Biochemist: What is the target, and where does the binder sit?

Structural biologist: It is an Actinomycetes protein containing a type IV restriction endonuclease Mrr domain. The binder, a nanobody, is modelled against its alanine-rich first helix and the neighbouring loops. Every structure and binding outcome here is a computational prediction, not a measurement.

Biochemist: The target sequence is: MTESEVVAAFAAWLERDGWTIGPGPDRHLDLYATRADDRLHAEAKGATQDKGIDADILWGQILRRMGEFGMPGARYAVVVPDTVKWHALRVPAKVRTLLGIEVYLVAADGSVARADA

The starting nanobody is: EVKLVESGGGLVQPGGSLRLSCAASGGTSIVILMGWYRQTPGKQRDLVADIYTLGGTEYGDSVKGRFTISRDNTKNTVYLQMNSLKPEDTAVYYCARRMLVRVGGYLNGIAYWGQGTQVTVSS

Predicted complex (target, then binder):
Amino acid sequence: MTESEVVAAFAAWLERDGWTIGPGPDRHLDLYATRADDRLHAEAKGATQDKGIDADILWGQILRRMGEFGMPGARYAVVVPDTVKWHALRVPAKVRTLLGIEVYLVAADGSVARADA
Amino acid sequence: EVKLVESGGGLVQPGGSLRLSCAASGGTSIVILMGWYRQTPGKQRDLVADIYTLGGTEYGDSVKGRFTISRDNTKNTVYLQMNSLKPEDTAVYYCARRMLVRVGGYLNGIAYWGQGTQVTVSS
Repeated sequence: MTESEVVAAFAAWLERDGWTIGPGPDRHLDLYATRADDRLHAEAKGATQDKGIDADILWGQILRRMGEFGMPGARYAVVVPDTVKWHALRVPAKVRTLLGIEVYLVAADGSVARADA
Repeated sequence: EVKLVESGGGLVQPGGSLRLSCAASGGTSIVILMGWYRQTPGKQRDLVADIYTLGGTEYGDSVKGRFTISRDNTKNTVYLQMNSLKPEDTAVYYCARRMLVRVGGYLNGIAYWGQGTQVTVSS
């Protein structure tokens, strides 16, 4: 699953849930979406031969995009194929919760699920 | 430049079948979905069917079980198989492509439309 396919699936899932995808505060961000007062900032990665490096780069990317951290309505997400789940979840759940970074998984059929735990 | 070319419309009797085709060309942006919408005079475009990049499909309630959307990724083409056609299916059918396009460094959701193909279901 390529990064473009991950982005397309997550964008489709967001739009079905009433989000509007458009220009964000940071042009390096993969996806920025708005719904009412919520502003979602998302970075995505596809699966390559080195999923561990892919996941580490992804976490670095989302951290660099957290310019609205602590502001009401600001939300942050990382998005990966479900085959990268284990590598993405190496960041401990308590750290992800403290920072408010959500993890989403894209299945081969394009369905999207939140990784809780 | 993104271009969408519809074909396969025409006149058919009630209960008949048609197959619409939409060939897409141009654009290097991320494709979210391709689909079919239809419009009668004086009304807004209604969803007929969508197919998402990873294969999921959606249908309008009035066409479920009668219409099937499919695609050929090697030809960048989507198809709409329309069976058991009814007079209320008479409309102009538009191909649509929903994309994420980078404008000024930002990804934006943009829809592209074909010119439309007429489908007429009449005795």

Numbering runs sequentially along each chain, with no antibody scheme, and all mutations are in the binder. In the first trial, what does I30W do to affinity?

Structural biologist: It is predicted to reduce it sharply. I30, in CDR1, rests against target S4, V7 and A8. With tryptophan the binder has no reliable placement, perhaps because the ring is too large to fit against the helix.

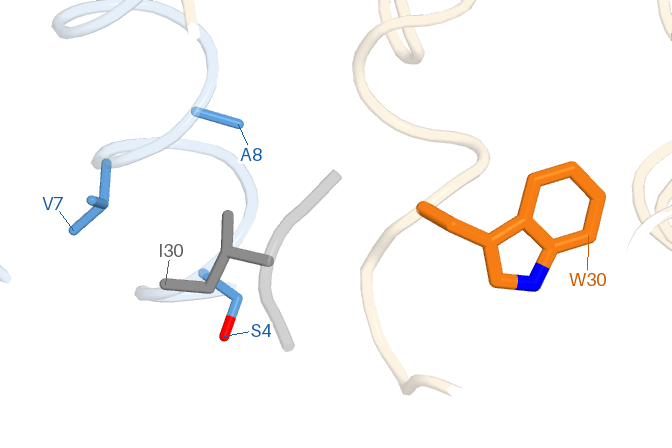
I30W overlaid on the earlier pose, with the old side chain gray, the new one orange, and target S4, V7 and A8 blue. These views use one predicted model apiece and draw its polar contacts as dashes; some don't hold up in repeat predictions, and the text doesn't count them.

Biochemist: Which way does affinity move with Y52W, L54H and L107R together?

Structural biologist: Far downward, by prediction. In CDR2, Y52 meets target A12 and R16, and L54 meets M1, E5 and G110. L107, in CDR3, grazes the target around I21. The variant's pose is uncertain, and no single mutation can be blamed.

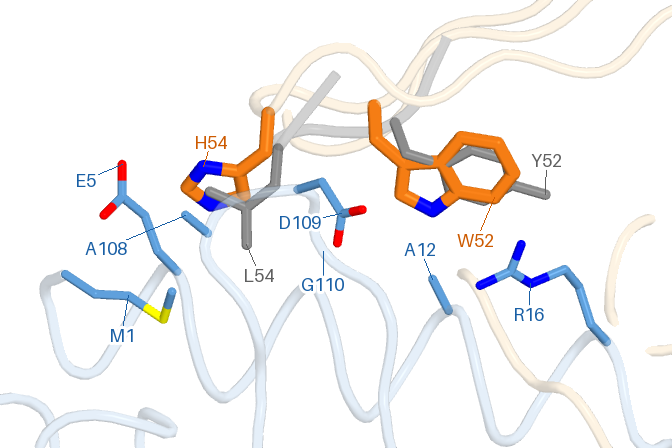
L54H and Y52W overlaid on the earlier pose, near target M1, E5, A12 and R16.

Biochemist: Does Y106S make the binder stick better?

Structural biologist: Yes, predicted binding improves, making this the running best. The CDR3 tyrosine lies across target P23, G24 and R27. Serine keeps the P23 contact and hydrogen-bonds to the G24 backbone, which may compensate for losing the ring.

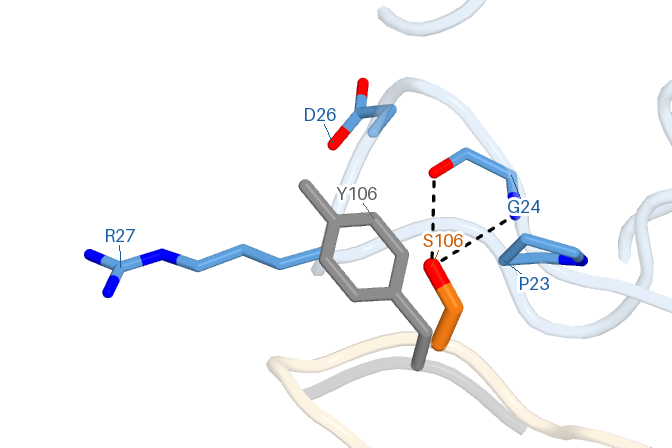
Y106S beside target P23, G24 and R27.

Biochemist: How does combining L54Y, G105Y and N108Y compare with the running best?

Structural biologist: It is expected to underperform badly. Tyrosines replace L54, beside target M1 and E5, and two CDR3 residues: G105, skimming target R27, and N108, against P23. No dependable pose emerges. Added bulk is a plausible cause, though where is unclear.

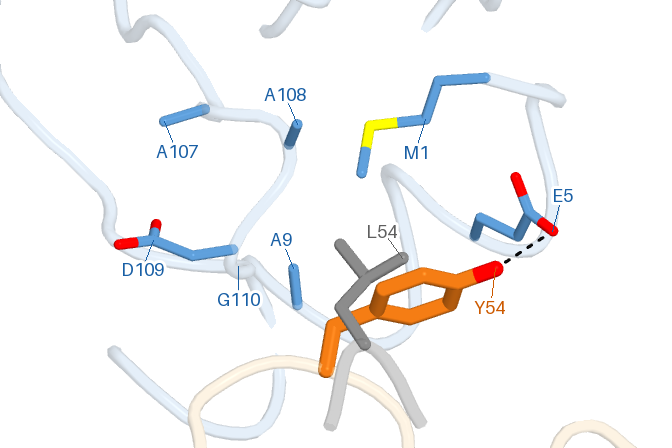
L54Y beside target M1, E5 and G110.

Biochemist: Would I32L bind more weakly or more strongly?

Structural biologist: Much more weakly, the prediction says. I32, in CDR1, covers target A11 and A12, whereas the leucine variant cannot be placed with confidence. The two side chains are equal in size, so where they branch probably matters against these small alanines.

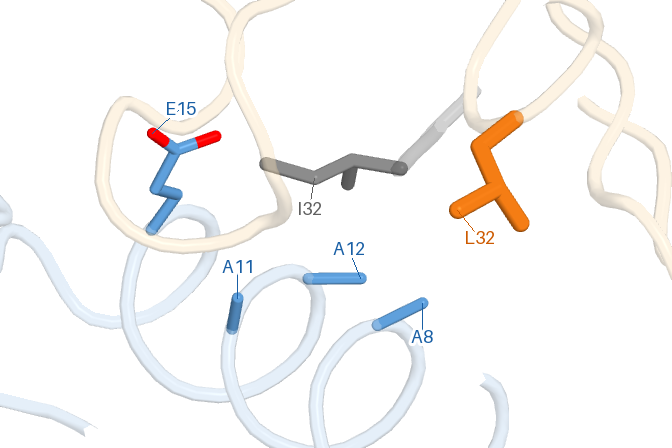
I32L overlaid on the earlier pose, near target A11 and A12.

Biochemist: Would I30T be worth keeping?

Structural biologist: No, computed binding declines. Threonine still touches target A8 but gives up S4 and V7, although binder R98 gains packing against target E15. A smaller, more polar side chain seems to cover the helix less well.

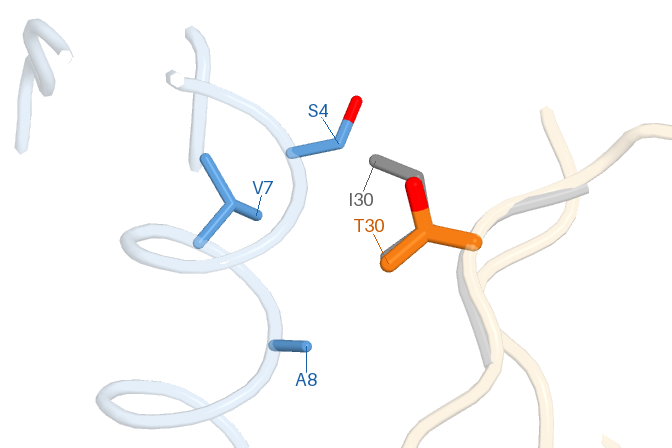
I30T beside target S4, V7 and A8.

Biochemist: What does L54R do to affinity?

Structural biologist: It lowers predicted affinity greatly. Leucine's packing against target M1, E5 and G110 gives way to an unresolved pose. Despite the nearby glutamate, this spot appears to prefer a compact hydrophobic group to a long, positive one.

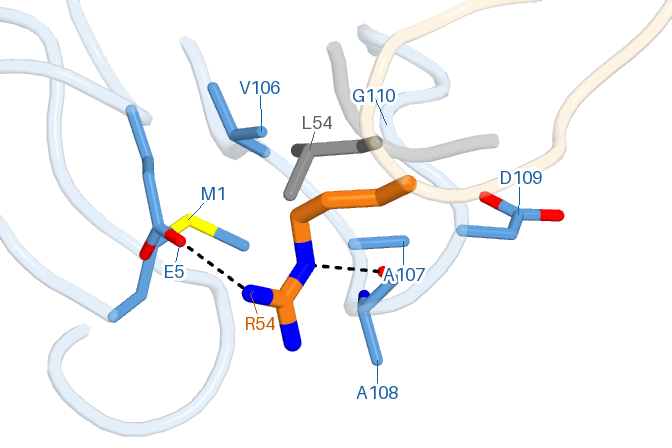
L54R beside target M1, E5 and D109.

Biochemist: Which direction does it move with L54I?

Structural biologist: Downward, as modelled. Isoleucine keeps target E5 and G110 but trades M1 for A9, and binder T53 leaves target A8. Branching closer to the backbone may alter how CDR2 sits.

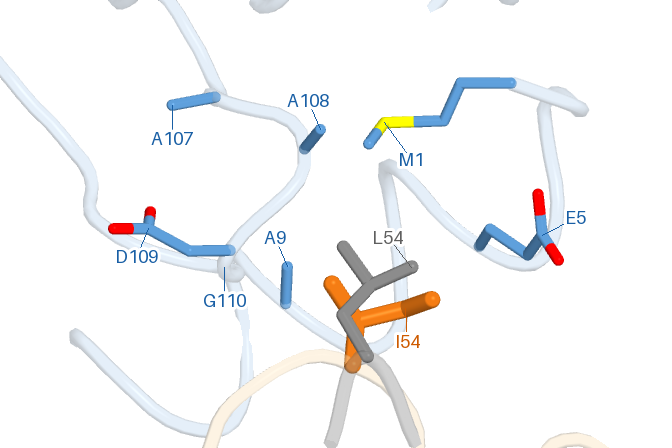
L54I beside target M1, E5, A9 and G110.

Biochemist: Does E58R help the binder hold on?

Structural biologist: No, it worsens predicted binding. Either residue at this CDR2 position only brushes target R16, and binder N108 loses its contact with target P23. Putting a positive charge near R16 plausibly turns attraction into repulsion.

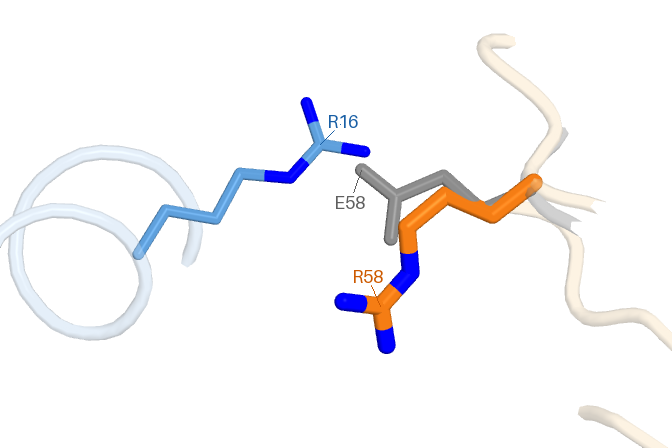
E58R beside target R16.

Biochemist: How does G109V fare against the running best?

Structural biologist: It is predicted to fall far short. G109, in CDR3, forms a backbone-to-backbone hydrogen bond with target I21, while the valine variant has no trustworthy pose. That close approach may need glycine's small size or flexibility.

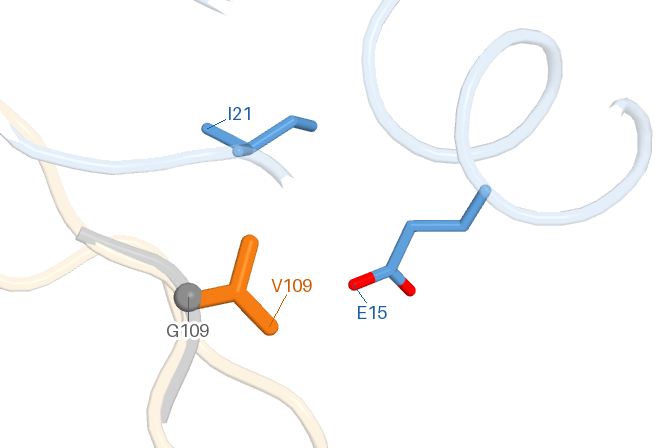
G109V beside target E15 and I21.

Biochemist: Is binding weaker or stronger in the trial with L54G, G105Y and L107Y?

Structural biologist: Weaker, by computation. Y105 reaches target H28, and Y107 turns glancing contacts into packing against V7 and D30, with a backbone hydrogen bond to D30. Binder E58 also gains a salt bridge to target R16. But G54 merely skims target D109, and binder I30, T53 and S106 each lose packing. Removing the leucine may outweigh the gains, though this trial cannot isolate that.

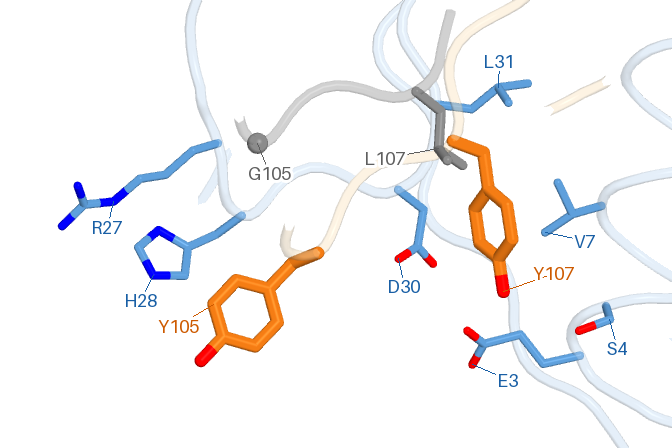
L107Y and G105Y beside target V7, H28 and D30.

Biochemist: What happens to affinity with I32R?

Structural biologist: Predicted affinity drops steeply. Isoleucine's fit over target A11 and A12 is replaced by no clear arrangement. Alanine methyl groups offer a charge no partner, and given I32L, shape probably matters too.

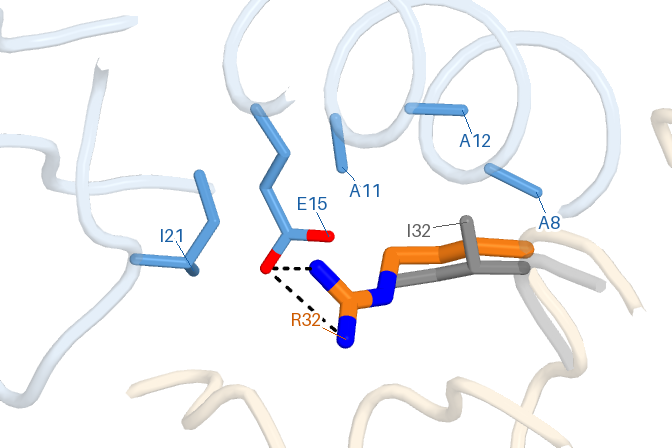
I32R beside target A11, A12 and E15.

Biochemist: Which way does T53F take it?

Structural biologist: A long way down, in the prediction. T53, in CDR2, touches target A8. Phenylalanine keeps that and adds E5, but neighbouring binder L54 loses target M1. The ring may gain its contact by displacing the leucine.

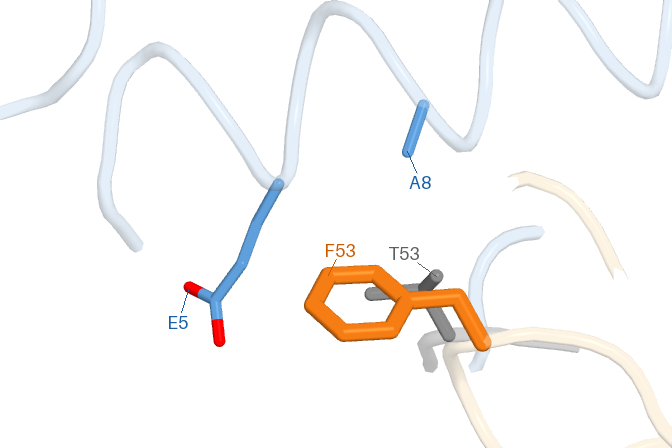
T53F beside target E5 and A8.

Biochemist: Do Y52R, L54Y and L100V together improve binding?

Structural biologist: No, it is expected to be far worse. Beforehand, Y52 contacts target A12, L54 contacts M1, E5 and G110, and L100, in CDR3, spans A11 and I21. Afterwards there is no convincing pose. Several nonpolar contacts are altered at once, so their effects cannot be separated.

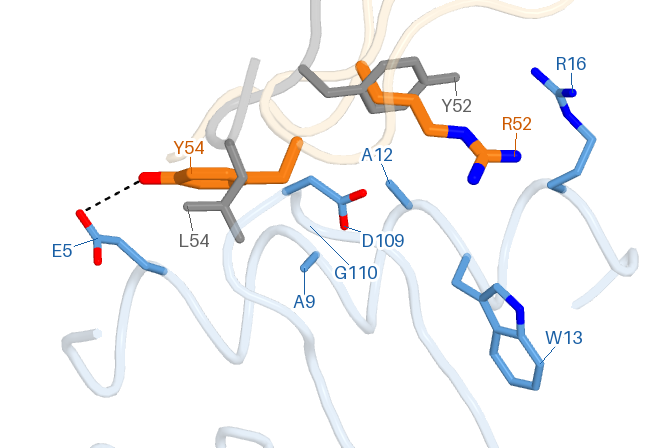
L54Y and Y52R beside target E5, A12, R16 and G110.

Biochemist: How does V31L compare with the running best?

Structural biologist: It is computed to do much worse. V31, in CDR1, only grazes target A8, yet leucine leaves the binder's placement uncertain. That faint contact does not explain so large an effect.

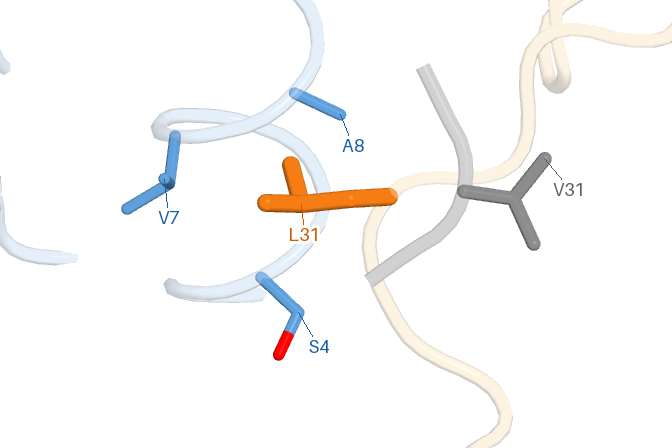
V31L overlaid on the earlier pose, near target S4, V7 and A8.

Biochemist: Would Y52L be weaker or stronger?

Structural biologist: Stronger, by prediction, and it becomes the running best. Tyrosine lies against target A12, whereas leucine meets R16 and G110. Binder D50 gains a salt bridge to target R16, L54 reaches target D109, and G56 forms a backbone hydrogen bond with D109. Binder I30 loses target V7 and T53 loses A8, but the smaller residue seems to let CDR2 settle against the target loop.

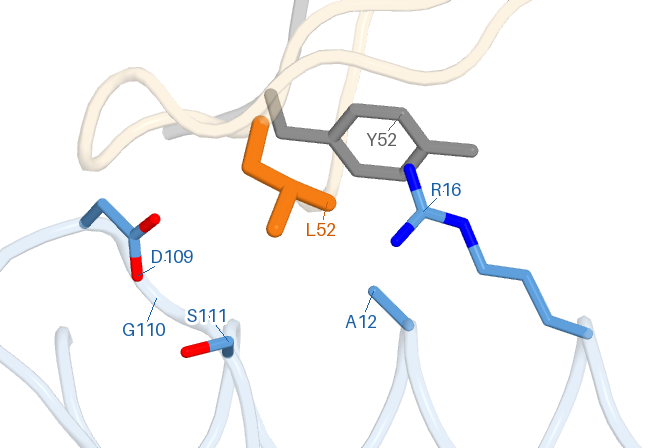
Y52L beside target A12, R16, D109 and G110.

Biochemist: Would M34T, V103I and S106Y together be worth adopting?

Structural biologist: Yes, modelled binding improves, so they are kept. Positions 34, in CDR1, and 103, in CDR3, make no consistent target contact before or after. S106 by now only brushes target P23 and G24, while tyrosine lies against both and R27. Binder L100 gains target V7 and L31, although L52 loses R16 and N108 loses G22. Since serine is favored earlier, in a different background, tyrosine alone cannot take the credit.

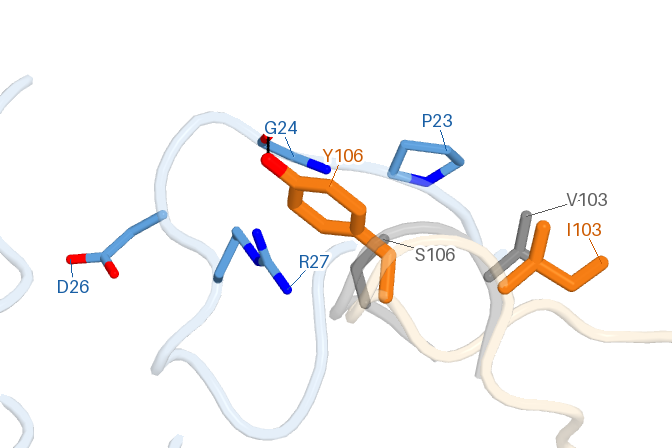
S106Y and V103I with target P23, G24 and R27.

Biochemist: Which design is best overall?

Structural biologist: That last one, with a confidently modelled interface and far better predicted binding than the start. It carries M34T, Y52L and V103I, with position 106 back to tyrosine.

Its sequence is: EVKLVESGGGLVQPGGSLRLSCAASGGTSIVILTGWYRQTPGKQRDLVADILTLGGTEYGDSVKGRFTISRDNTKNTVYLQMNSLKPEDTAVYYCARRMLVRIGGYLNGIAYWGQGTQVTVSS

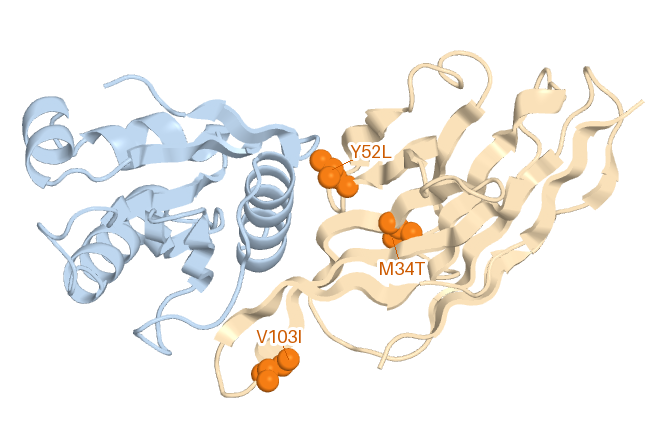
The final complex, with the target pale blue, the binder pale orange, and side chains that differ from the start as orange spheres.

Biochemist: So what does this target want from a binder?

Structural biologist: The predictions favor closely fitted aliphatic side chains along the helix and its edges: I30 on target S4 and A8, I32 on A11 and A12, L52 on G110, and L54 among M1, E5, D109 and G110. Binder L100, never varied alone, spans target V7, A11, I21 and L31.

Around that core they favor complementary charges, with binder D50 and E58 facing target R16, and binder R98 facing target E15. Binder glycines 56 and 109 make backbone hydrogen bonds to target D109 and I21, respectively. Position 106 can meet the target's P23 loop with serine or tyrosine, depending on context.

They argue against extra bulk at binder positions 30, 31, 53 and 109, threonine at 30, and arginine at 32, 54 or 58. Even exchanging leucine and isoleucine at 32 or 54 costs predicted binding, so side chains there apparently need a matching shape as well as hydrophobicity.